# A nanobody against a charged helical face of an archaeal DIX domain-containing protein

This site mixes two kinds of chemistry. Its helices expose aspartates, glutamates and lysines, which are costly to strip of water, right beside nonpolar side chains that benefit from burial. A binder has to accommodate both on one surface.

The target is a DIX domain-containing protein from Archaea, possibly a single domain of it: MIEEINFKLEQLGEYVSTLREYQPCDIEDIKNNRTLRGAVERYMEISLACMIDICEMIISSEKLRRPDTYREVILILGKHDILPQEFAKKLAPAAGLRNVLVHMYADIDLEKLYSHLQNDIDDLELFAEYVAKYLVSKYE

The starting binder is a nanobody (VHH) of 116 residues: EVQLVESGGGLVQAGGSLGLSCSASGLEEVPFRMGWYRQAPGKQREFVARILLTGRAKYADTVKGRFTISRDNAKNTVYLQMNSLKPEDTAVYYCSSSEPFGGPYWGQGTLVTVSS

Residues are numbered sequentially along each chain, not by an antibody scheme. Every structure and outcome here comes from computational prediction rather than measurement. Each round modifies the best design so far, called the incumbent.

## CDR2 and the aromatic contacts

Round 1 makes T54V in the binder's CDR2, which scores above the starting design and becomes the incumbent. The start has no reliable placement on the target, and V54 makes no consistent contact, so the contacts do not explain why trading a hydroxyl for a methyl helps.

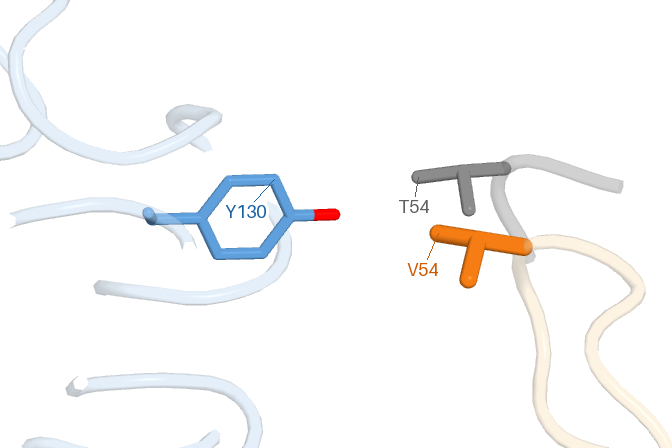
T54V near target Y130, with the old side chain in gray, the new one in orange and the target in blue. Dashes in these pictures mark polar contacts in a single prediction; the description keeps to bonds found in a majority of the models.

Round 2, F32S+F101V, is strongly disfavored by the calculation. In the incumbent, F32 of CDR1 lies against target F87, K90 and D123, while F101 of CDR3 nestles among target L48, L91, A94, L97, H116, D120 and L124. The variant cannot be placed reliably. Lost nonpolar packing is the likely cause, though the two rings' contributions cannot be separated.

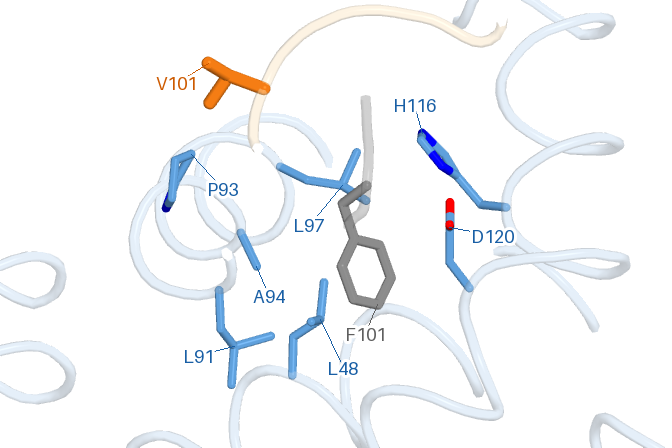
F101V laid onto the incumbent's pose, among target L48, L91, A94, L97, H116 and D120.

Round 3 tries L52A+L53S in CDR2 and scores far below the incumbent. Binder L52 only grazes target L126, and binder L53 brushes target E86 and K90, yet shortening both leaves no dependable binding mode. Such light contacts do not account for so large a loss.

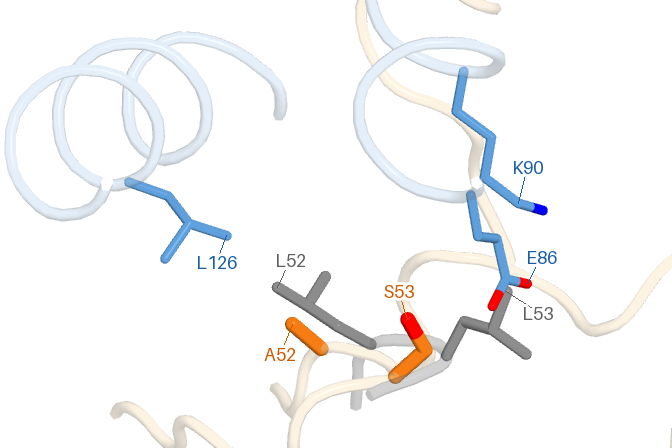
L52A+L53S beside target E86, K90 and L126.

Round 4, F32Y, scores about level with the incumbent and is not kept. Tyrosine preserves the packing on target F87, K90 and D123 and adds a hydrogen bond to D123, while binder L53 settles against target E86. The new bond may only repay the cost of desolvating the hydroxyl.

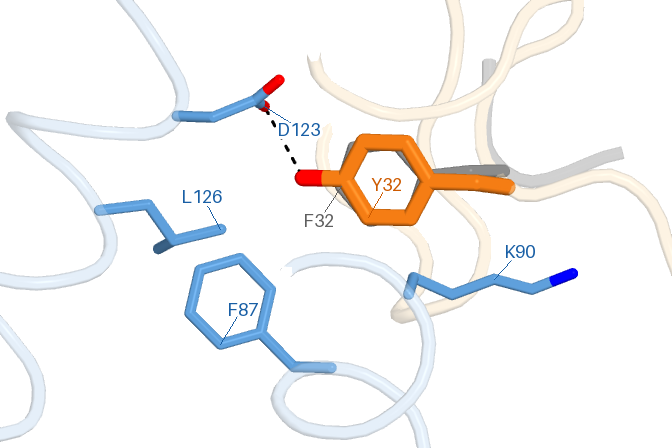
F32Y with target F87, K90, D123 and L126.

## The charged residues of CDR1 and CDR2

In round 5, R33Y+K58Y is predicted to destabilize the complex greatly. Binder R33 forms salt bridges with target D120 and D123 and a hydrogen bond to the backbone of N119. Binder K58 pairs with target D122, although it also lies near the positive R20. With two tyrosines the placement becomes uncertain, plausibly because neutral rings cannot balance these aspartates.

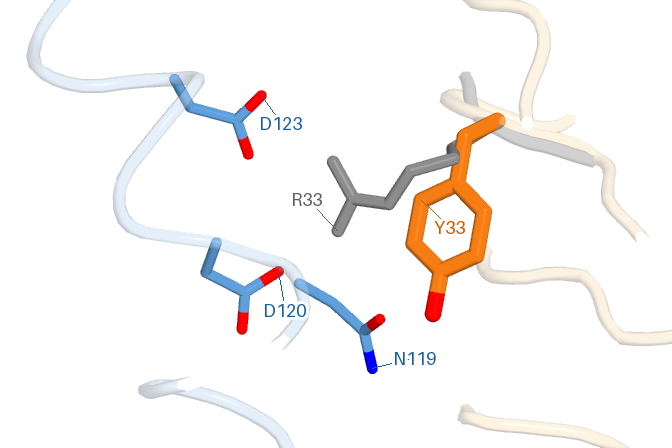
R33Y superimposed on the incumbent's pose, with target N119, D120 and D123.

Round 6 introduces E29L+P100L, which the calculation heavily disfavors. Binder E29 bridges to target K89 and K90, and P100 in CDR3 rests on target K90, L91 and D123. No convincing complex remains. Leucine removes the charge at one position and adds bulk at the other, and either could be responsible.

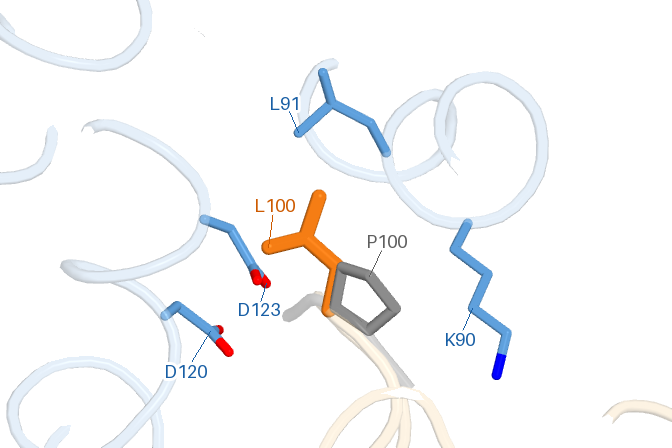
P100L beside target K90, L91, D120 and D123.

Round 7, R33K+R56Y, also falls far below the incumbent. Lysine retains the charge facing target D120 and D123, but tyrosine cannot reproduce the salt bridge that binder R56 makes with target E129 while lying across L126. That makes R56Y the likelier reason that no clear pose emerges, although it is not tested alone.

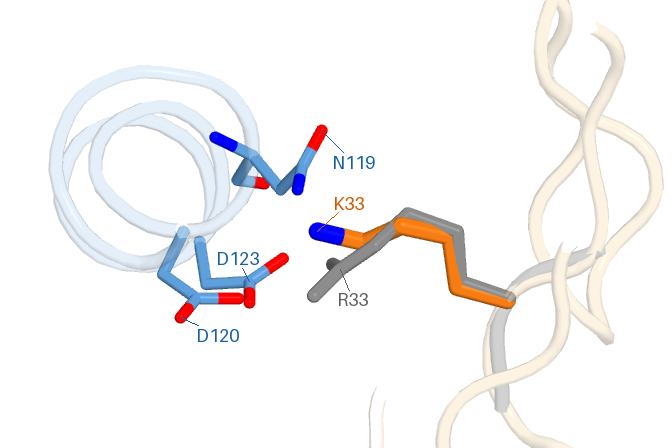
R33K laid onto the incumbent's pose, facing target N119, D120 and D123.

Round 8 combines E29D+R56Y and is predicted to be strongly destabilizing. Aspartate shortens the reach toward target K89 and K90, the charge opposite target E129 again disappears, and the binder finds no reliable position. Two losses sharing R56Y point toward that substitution without clearing E29D. The incumbent still carries only T54V.

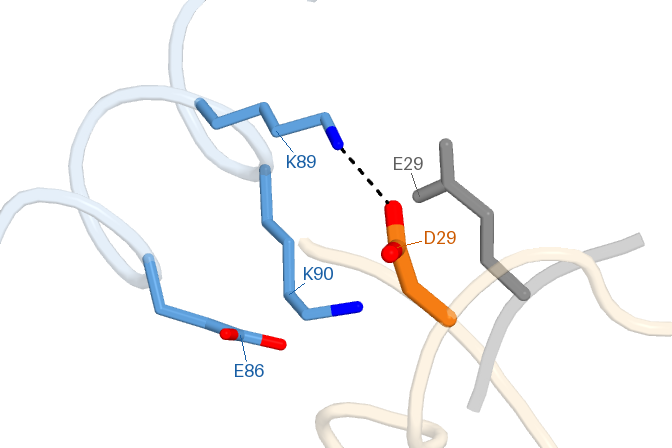
E29D near target E86, K89 and K90.

## CDR1 and CDR3 around target K90, D120 and D123

Round 9, V30P+P100S, scores far above the incumbent and replaces it. Binder position 30 keeps its backbone hydrogen bond to target K90. Position 100 exchanges packing on target K90, L91 and D123 for a hydrogen bond to D123, and binder L53 gains packing on target E86 and K90. Proline may stiffen CDR1, and a small hydroxyl may suit the aspartate better than proline or leucine does, but neither substitution can be credited alone.

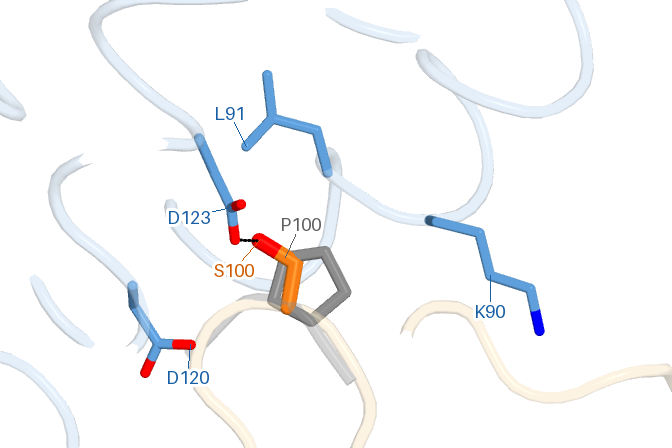
P100S with target K90, L91, D120 and D123.

Round 10 makes R33G+V54A and is sharply disfavored. Glycine removes the side chain that engages target N119, D120 and D123, while alanine trims a valine that by now rests on target E86. The predicted complex loses definition, which fits a need for positive charge at 33, though V54A may contribute.

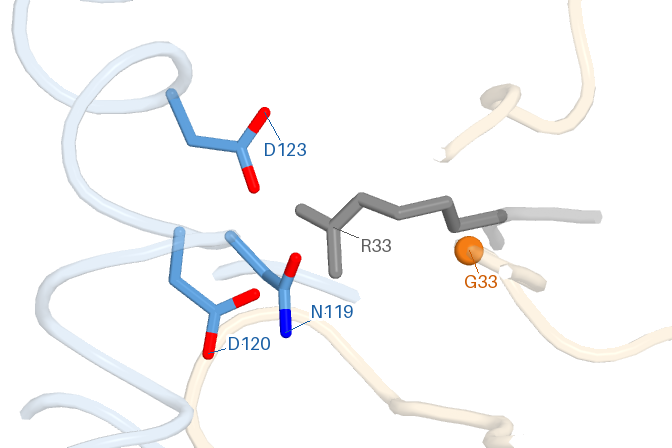
R33G opposite target N119, D120 and D123.

In round 11, P31G+F101L scores far below the incumbent. Binder P31 only skims target K90, whereas F101 contacts target L48, A94, L97, H116, D120 and L124. The variant has no trustworthy pose. Leucine may underfill this pocket, as valine may have earlier, and glycine may also loosen CDR1.

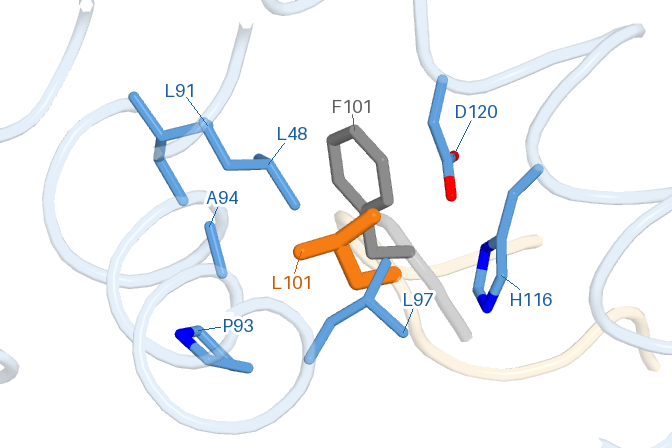
F101L superimposed on the incumbent's pose, among target L48, L91, A94, L97, H116 and D120.

Round 12, R33K+G103E, is predicted to stabilize the complex and is carried forward. K33 keeps arginine's bonds to target N119, D120 and D123. E103 reaches target K112, where glycine had no lasting contact, and the binder's F101 backbone gains a hydrogen bond to target H116. The benefit cannot be apportioned, but lysine is tolerated at 33 here, adding to the suspicion of R56Y in round 7.

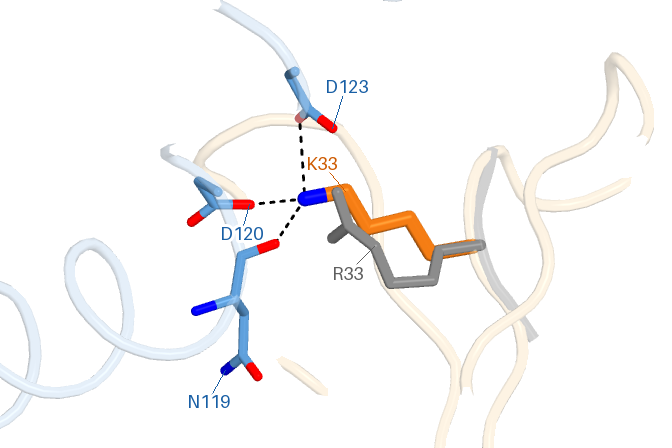
R33K with target N119, D120 and D123.

Round 13 tries P30D, which leaves predicted stability essentially unchanged, so proline stays. Aspartate makes the same backbone hydrogen bond to target K90 as proline and valine. This suggests that the side chain matters little, and weakens the idea that stiffening CDR1 explains round 9.

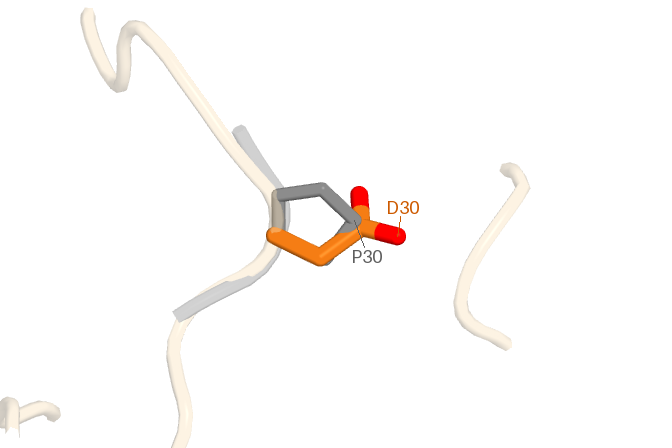
P30D, with no target residue near enough to be drawn.

## CDR2 against target D122 and L126

Round 14, R50L+L52F, is favored by the calculation and becomes the incumbent. Binder position 50 gives up a salt bridge with target D122 and packs against it instead. F52 covers target D122, D123 and L126, where leucine made only glancing contact with the latter two. Binder K33 and R56 gain packing on target D123 and L126 respectively, while E103 loses its packing on target K112. Closer fit from the pair appears to outweigh the lost salt bridge.

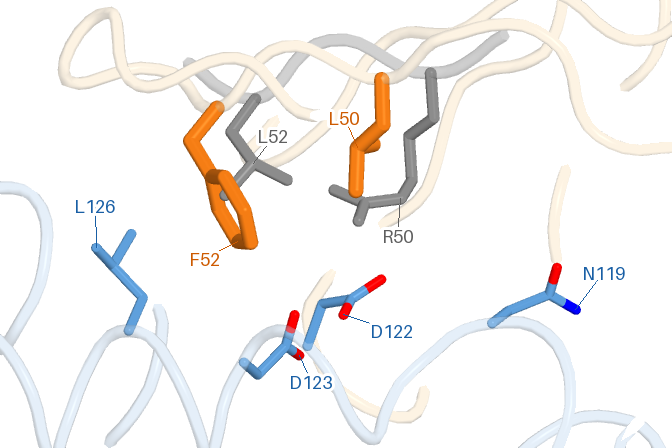
R50L+L52F beside target N119, D122, D123 and L126.

Round 15, L50F, scores on a par with the incumbent and is not adopted. Either side chain lies against target D122. Binder R56 now approaches the like charge of target K133, and binder F101 loses its backbone bond to target H116, which may offset any benefit from the larger ring.

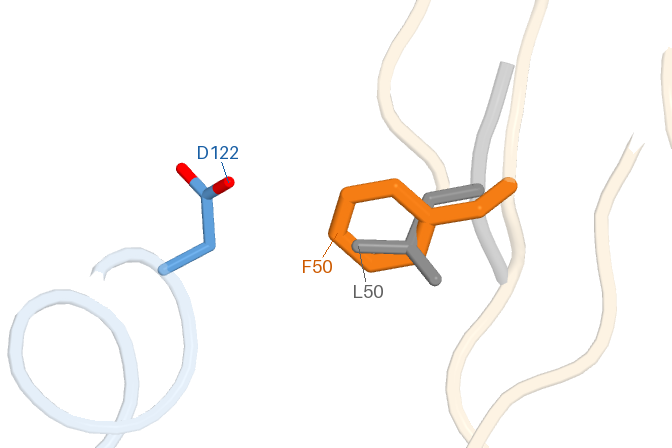
L50F against target D122.

## The whole interface

The best design is that of round 14, which carries V30P+R33K+R50L+L52F+T54V+P100S+G103E and scores far above the start, with a confidently predicted interface: EVQLVESGGGLVQAGGSLGLSCSASGLEEPPFKMGWYRQAPGKQREFVALIFLVGRAKYADTVKGRFTISRDNAKNTVYLQMNSLKPEDTAVYYCSSSESFGEPYWGQGTLVTVSS

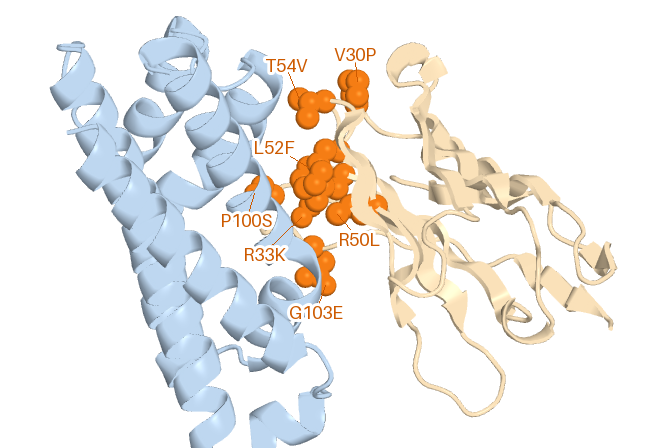
The final complex, with the target in pale blue, the binder in pale orange and side chains that differ from the start as orange spheres.

The predictions favor aromatic packing surrounded by complementary charges. In this design, binder F101 sits among target M44, L48, A94, H116, D120 and L124. Binder F32 covers target F87, K90 and D123, and binder F52 covers target D122, D123 and L126. Tyrosine serves about as well at 32, as does phenylalanine in place of L50.

Positive side chains are favored opposite the target's acids: binder K33 meets D120 and D123, R56 meets E129, and K58 meets D122 and E125. Binder glutamates answer the target's lysines, with E29 at K89 and K90, E99 at K90, and E103 forming a salt bridge with K112. Binder S100 and framework Y37 add hydrogen bonds to target D123 and N119 respectively.

The calculations argue against shrinking the rings at 32 and 101, truncating 52 and 53, neutralizing 29, 33, 56 or 58, and placing leucine at 100. Each of these warnings comes from paired substitutions, so the share of any single position remains an inference.